Side-chain swaps in a minibinder against an Arm DNA-binding domain-containing protein

The target, a Bacteroidaceae protein or possibly one domain of it: MKATIKIELRKDYATKEGKQMVCLRYTAYRRSTLISMNIAVYPKHWNKVSNTVRGSEPRCYYYNKAISEVYQKADTIVMENFFTPLPIPQFLERLKDKHHGNTDFYIFIENEIERLSLKTWGN

The starting design, a 92-residue minibinder: MSEEEKRKELEKGMEEALEELKAFFELLKKLVAGSPELLKSVEKQAEIKIKQFVRVLAKAKSPEQVEEALIAFKRYMIKRLKREIAILAEEQ

The predicted pose of the binder on its target:
């Protein structure tokens, strides 16, 4: 009865352009939910073996970094509650705490770097 | 077995599991020593995971739970490292 997390590309929905959303799957108490990372990629740019964005995607570095940060946060929540996993609603609330906006923050930072020049990269 | 003896045995198991996790991270550092990026990641994770493991162990009520947590921490770290290696390969 342990909780699990997994990064996957959502297969049952695609954008009009044919992109699919990168999601975190949280499973606990025989129930599962998909949490969108607000990252959409063409399936050809997704490595199904490693669950990573391929280098063929121009934003590969930024997407994989954002995915890794969400995965780390989710892992921390799961391990802190190892013996008594959070039910899905409580997990979602913990994932959304005041530090949860990392994906939106990375998109903001990416846009600012493009506007300002790569020379200011990496604060 | 008395309650005191059970508690001492559990505490000994916790100490052994913590040392095993530390040794596991030292092994991982050696395995990735040729990659500064992976080495830095493993060093950061060791610090985080060891602290977290101590907090998890404080909630364990049996030697079986200690072993279960140790296995889970090692498994998660292996999964994480495999993913990081794959990401670096995609960036090449």
């Amino acid at each position: 009865m342990k909780a699990t997390i997994k990064i996957e590309l959502r297969k049952d929905y695609a954008t009009k352009e044919g992109k699919q959303m990168v999601c975190l799957r949280y499973t606990a108490y025989r129930r599962s939910t998909l949490i969108s990372m607000n990252i959409a990629v063409y399936p050809k740019h997704w490595n199904k073996v490693s669950n990573t964005v391929r280098g063929s995607e121009p934003r590969c570095y930024y997407y994989n970094k954002a995915i890794s940060e969400v995965y780390q946060k989710a892992d921390t929540i799961v391990m802190e509650n190892f013996f008594t996993p959070l039910p899905i609603p409580q997990f979602l609330e913990r994932l959304k705490d005041k530090h949860h906006g990392n994906t939106d923050f990375y998109i903001f930072i990416e846009n600012e770097i493009e506007r300002l020049s790569l020379k200011t990269w990496g604060n | 077995m008395s309650e005191e003896e059970k508690r001492k045995e559990l505490e000994k198991g916790m100490e052994e599991a913590l040392e095993e996790l530390k040794a596991f991270f030292e092994l991982l550092k050696k395995l990735v020593a040729g990659s500064p990026e992976l080495l830095k990641s493993v060093e950061k994770q060791a610090e985080i995971k060891i602290k977290q493991f101590v907090r998890v162990l404080a909630k364990a009520k049996s030697p079986e739970q200690v072993e279960e947590a140790l296995i889970a921490f090692k498994r998660y770290m292996i999964k994480r490292l495999k993913r990081e290696i794959a990401i670096l390969a995609e960036e090449q």

The site ran along a helical stretch of the target, from Tyr61 to Glu80. At one end lay a loop bearing Phe82 and Phe83, and at the other a polar loop spanning Asn47 to Gly55. The binder faced this surface with its second and third helices. All structures and binding outcomes here were computed from models, not measured. Each variant was made from, and compared with, the best design so far, called the working design.

K59E+E68K ranked lower than the starting design. In helix 2, binder residue 59 lost its hydrogen bond to the backbone of target Glu80. In helix 3, residue 68 lost its salt bridge to target Lys2 and most of its contact with target Phe82. Either charge reversal could have been responsible.

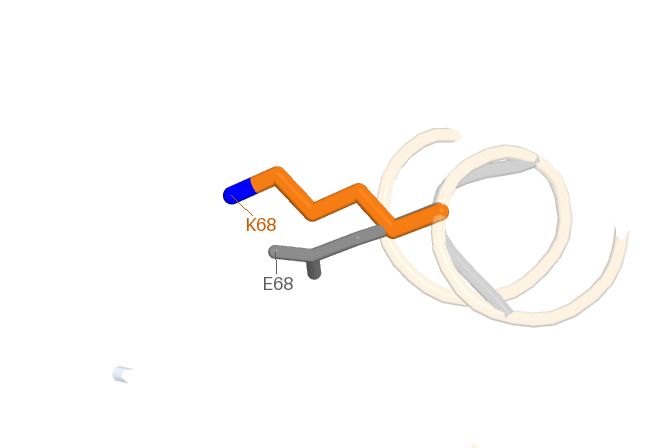
E68K, with the old side chain gray and the new one orange; target residues, blue in these close-ups, are too distant to appear. These views use one predicted model apiece and draw its polar contacts as dashes; a bond that most other predictions lack is treated as absent in the text.

With A60S+E90R, predicted affinity fell sharply. Binder Ser60, in a loop, touched target Phe83 as alanine had. Binder Glu90, in helix 3, had hydrogen-bonded to target Asn47 and the Gly55 backbone while resting against Arg54, but arginine only grazed Gly55. A positive charge may suit that loop poorly, though the swaps were not separated.

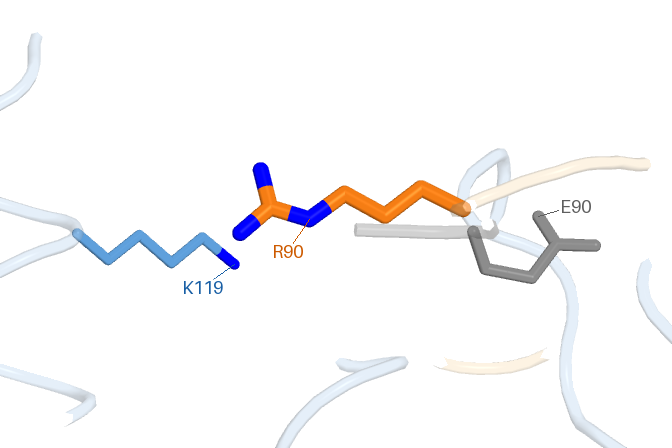
E90R, shown with target Lys119.

K49Q+A72K was predicted to be strongly deleterious. Neutral glutamine in helix 2 gave up binder Lys49's salt bridge to target Asp75, and lysine put a long, charged chain where binder Ala72 in helix 3 had met target Phe82. Binder Arg80 paired with target Asp75 instead, and both it and binder Gln45 lost their hydrogen bonds to target Gln72.

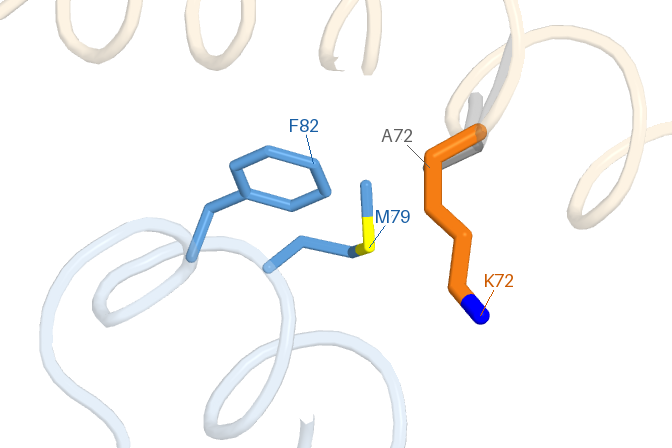
A72K beside target Met79 and Phe82.

The predicted effect of E68K+R83S was strongly negative. The swaps replaced the binder's partner for target Lys2 and the helix 3 arginine that lay against target Thr52. The complex could not be modeled reliably, so the new contacts were unknown.

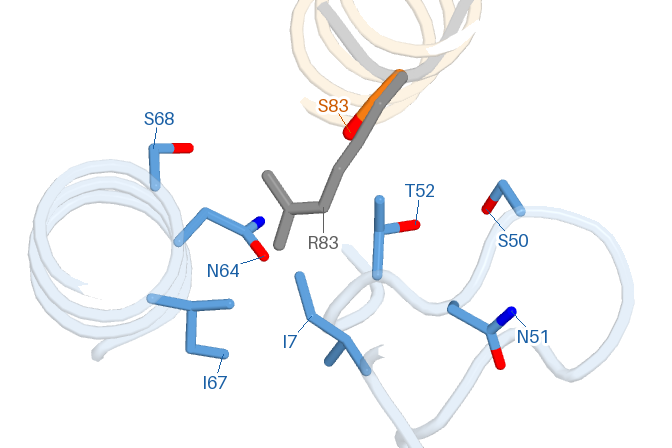
R83S, overlaid on the working design's pose near target Asn51, Thr52 and Ser68.

R83K+E91D also ranked far lower. Both swaps preserved charge but shortened helix 3 side chains that had touched target Thr52 and Tyr61, respectively. Again no trustworthy binding arrangement emerged to explain the drop.

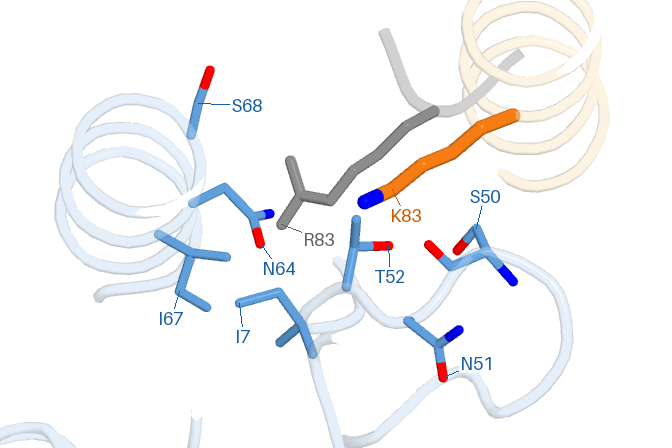
R83K near target Asn51, Thr52 and Ser68.

R83M was predicted to be neutral, and the starting design stayed in place. Methionine left target Thr52 and settled against target Tyr71. A long, uncharged side chain could apparently stand in for arginine by finding a hydrophobic partner.

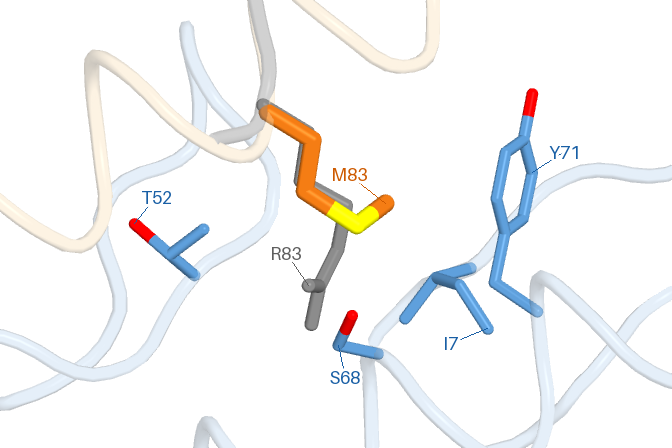
R83M with target Ile7, Thr52, Ser68 and Tyr71.

E90D left predicted affinity about the same. The shorter acid lost binder Glu90's hydrogen bonds and only brushed target Val53, Arg54 and Gly55, while binder Arg83 gained contact with target Tyr71. Those hydrogen bonds thus seemed dispensable in this setting.

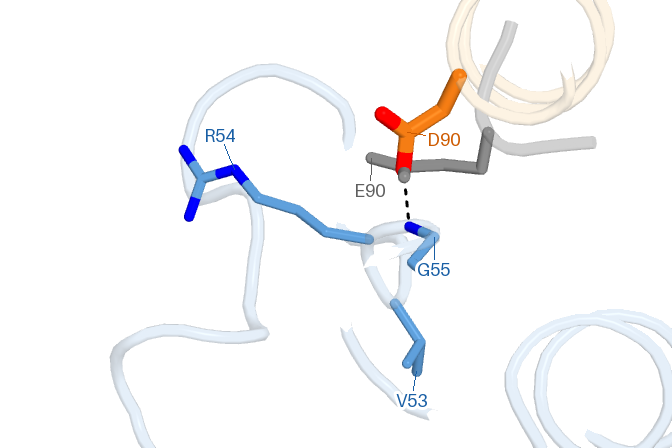
E90D beside target Val53, Arg54 and Gly55.

With A69L, predicted affinity rose, and this variant became the working design. Binder Ala69, in helix 3, had reached only target Phe82, whereas leucine lay against both Phe82 and Phe83. Fuller hydrophobic coverage of the two rings was the likely reason. Nearby, binder Val56 traded target Phe82 for Glu80, to which binder Gln52 gained a hydrogen bond.

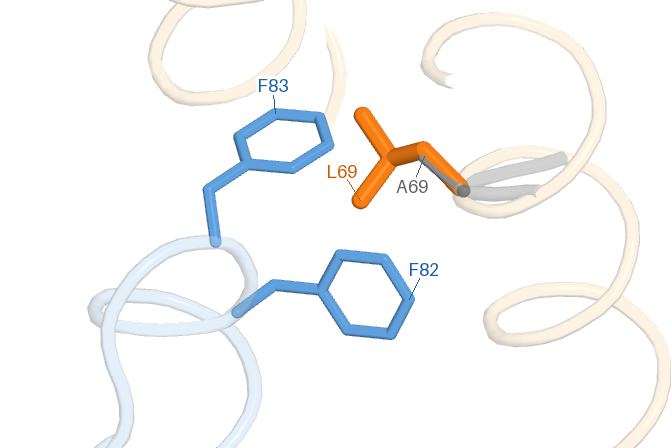
A69L with target Phe82 and Phe83.

R83H+E90D ranked far below the new working design. There, binder Arg83 touched target Thr52 and hydrogen-bonded to Ser68 and the Asn51 backbone. Histidine exchanged all of this for contact with target Ser50, including a backbone hydrogen bond, and binder Asp90 kept only the contact with target Arg54. The earlier tolerance of E90D pointed toward the histidine, but weakening both grips on the polar loop together may also have mattered.

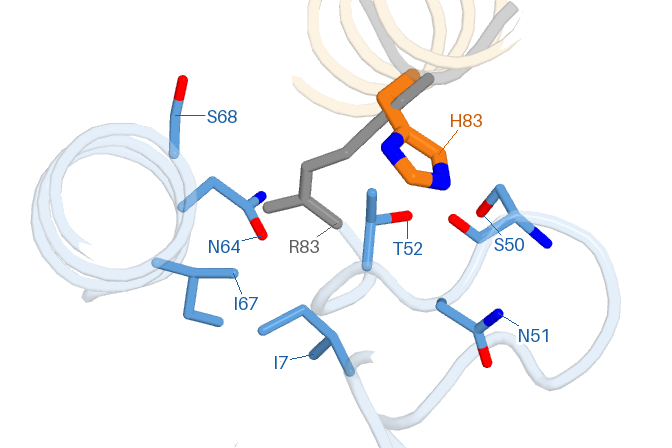
R83H near target Ser50, Asn51, Thr52 and Ser68.

R75E had no clear predicted effect and was not kept. Binder Arg75, in helix 3, had no persistent partner, and glutamate made only a glancing contact with target Lys2. The opposite charges were probably too loosely associated to help.

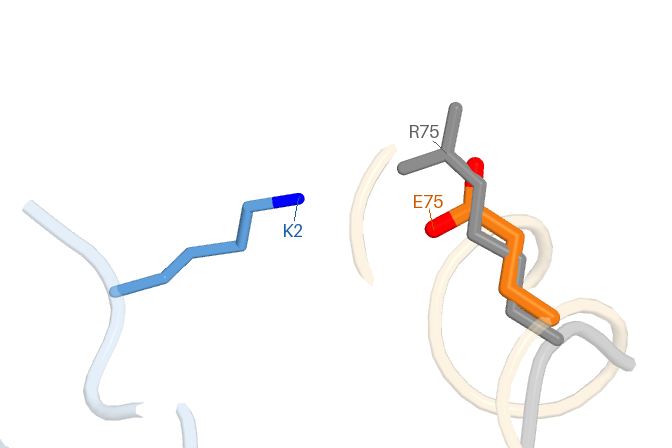
R75E and target Lys2.

For R83S alone, predicted affinity was lower. Serine hydrogen-bonded to the backbone of target Ser50 but lost arginine's contacts with target Asn51, Thr52 and Ser68, and binder Glu90 lost its hydrogen bond to target Asn47. Set beside the neutral methionine swap, this suggested that reach mattered more than charge at binder position 83.

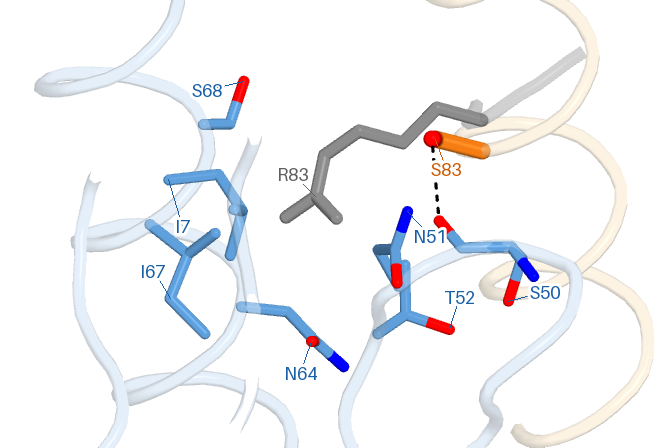
R83S among target Ser50, Asn51, Thr52 and Ser68.

E68A ranked about level with the working design, which was retained. Alanine still touched target Phe82, but the salt bridge to target Lys2 was gone. That bridge evidently contributed little, so its loss alone was unlikely to explain the earlier variants containing E68K.

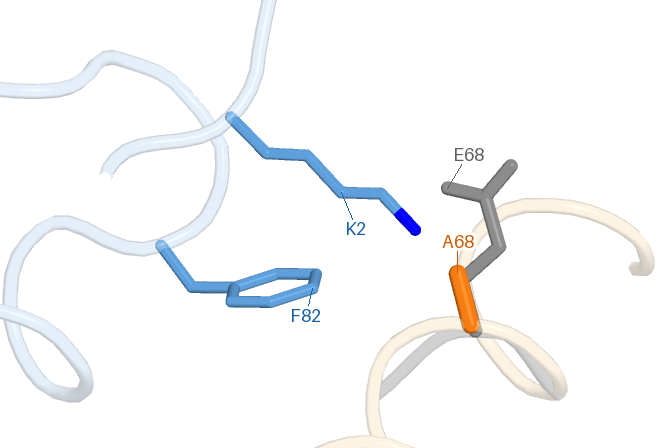
E68A with target Lys2 and Phe82.

The predicted effect of L69V+I87F was large and negative. Binder Val69 still met both target phenylalanines, although binder Val56 lost target Glu80 and Phe83. Farther along helix 3, phenylalanine at binder position 87 kept isoleucine's contact with target Asn64 but exchanged Thr52 for Tyr61. Thinner packing at one end, a bulky ring at the other, or both may have spoiled the fit.

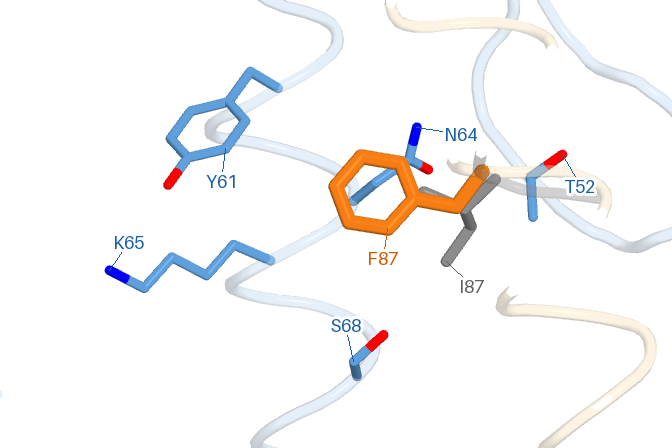
I87F with target Thr52, Tyr61 and Asn64.

Predicted affinity was essentially unchanged by G13A, which was not adopted. Alanine generally favors a helix more than glycine does, but this position in binder helix 1 made no lasting target contact with either residue.

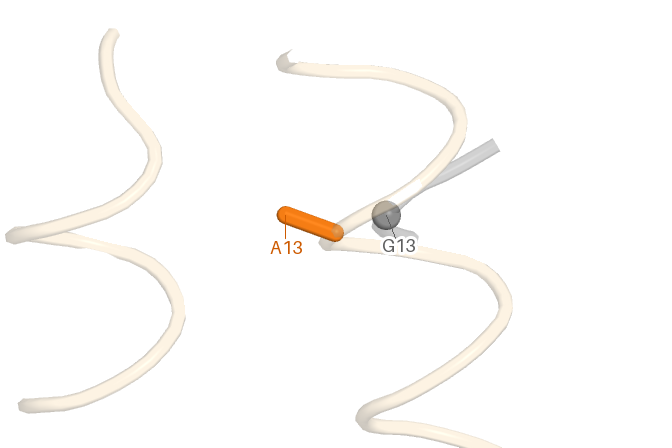
G13A, with no target residue near enough to be drawn.

Y76Q+R80I was predicted to be beneficial and joined A69L in the working design. In helix 3, binder Tyr76 had rested against target Tyr71 and Asp75; glutamine instead hydrogen-bonded to Asp75 and touched Met79. Binder Ile80 gave up arginine's hydrogen bond to target Gln72 and only skimmed Tyr71, Gln72 and Asp75. Smaller side chains may have let the helices sit together more comfortably, but neither swap was tested alone.

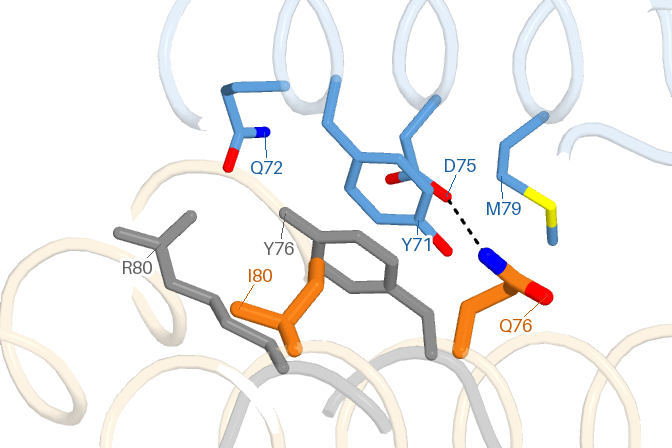
Y76Q+R80I facing target Tyr71, Gln72, Asp75 and Met79.

With A72K on its own, predicted affinity fell steeply. Binder Ala72 had sat against target Phe82, and with lysine there the modeling found no dependable complex. A long, charged chain probably fitted badly on this hydrophobic patch, which could also account for the earlier result with K49Q+A72K.

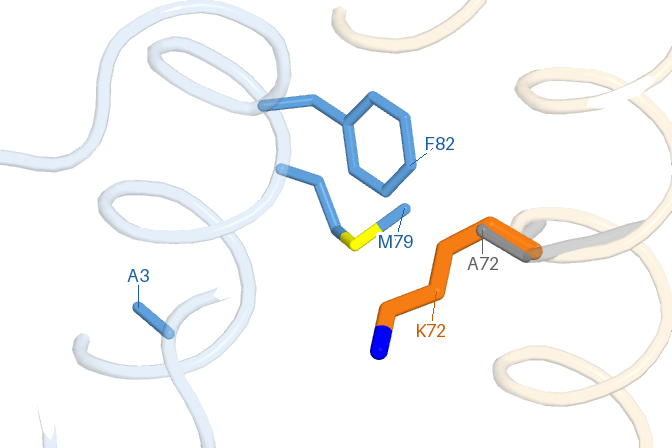
A72K, overlaid on the working design's pose near target Ala3, Met79 and Phe82.

R55E+V56A ranked much lower. In helix 2, the charge reversal removed binder Arg55's salt bridge to target Glu80. Alanine lost binder Val56's contact with target Glu80 and scarcely reached Phe83, while binder Gln52 lost its hydrogen bond to target Glu80 and its contact with Met79. Charge mismatch and lost packing were both plausible causes.

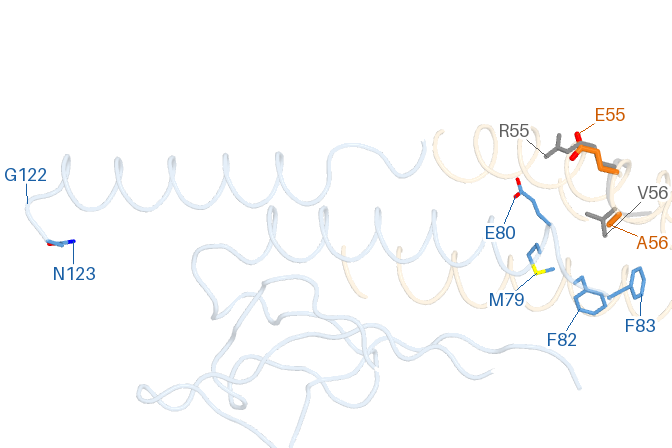
R55E+V56A with target Met79, Glu80, Phe82 and Phe83.

The best design overall carried A69L+Y76Q+R80I. It ranked far higher than the start, and its interface was predicted with confidence.

Its sequence: MSEEEKRKELEKGMEEALEELKAFFELLKKLVAGSPELLKSVEKQAEIKIKQFVRVLAKAKSPEQVEELLIAFKRQMIKILKREIAILAEEQ

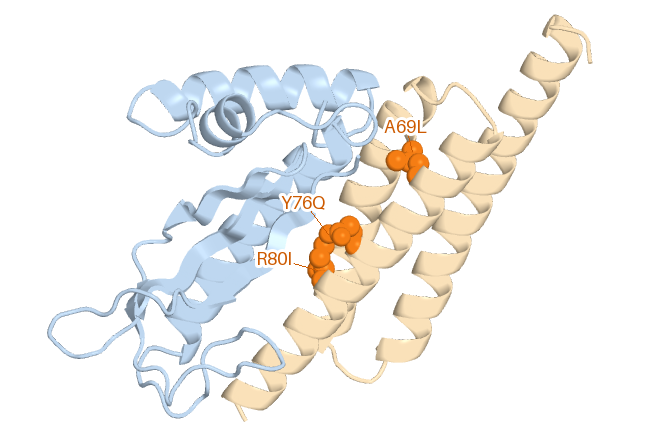
The whole final complex, with the target pale blue, the binder pale orange and the changed side chains as orange spheres.

Taken together, the predictions favored close hydrophobic coverage of target Met79, Phe82 and Phe83. Binder Val56, Ala60, Leu69, Ala72 and Phe73 supplied much of it, with leucine preferred to alanine at position 69 and alanine strongly preferred to lysine at 72. Along the target helix, they favored binder Gln76 and Ile80 as a pair. The best model also kept binder Lys49 paired with target Asp75, Arg55 with target Glu80, and Gln45 and Gln52 as hydrogen-bonding partners, though their individual worth was not established.

At the target's polar loop, the predictions favored a long side chain at binder position 83, arginine or possibly methionine, with Ile87 and an acid at 90 alongside. Charge pairing with target Lys2 appeared optional. The clearest swaps to avoid were lysine at binder position 72 and serine at 83. Charge reversals at binder positions 55, 59, 68 and 90, lysine or histidine at 83, and phenylalanine at 87 also warranted caution, although each was predicted to be deleterious only in combination with another swap and was never tried alone.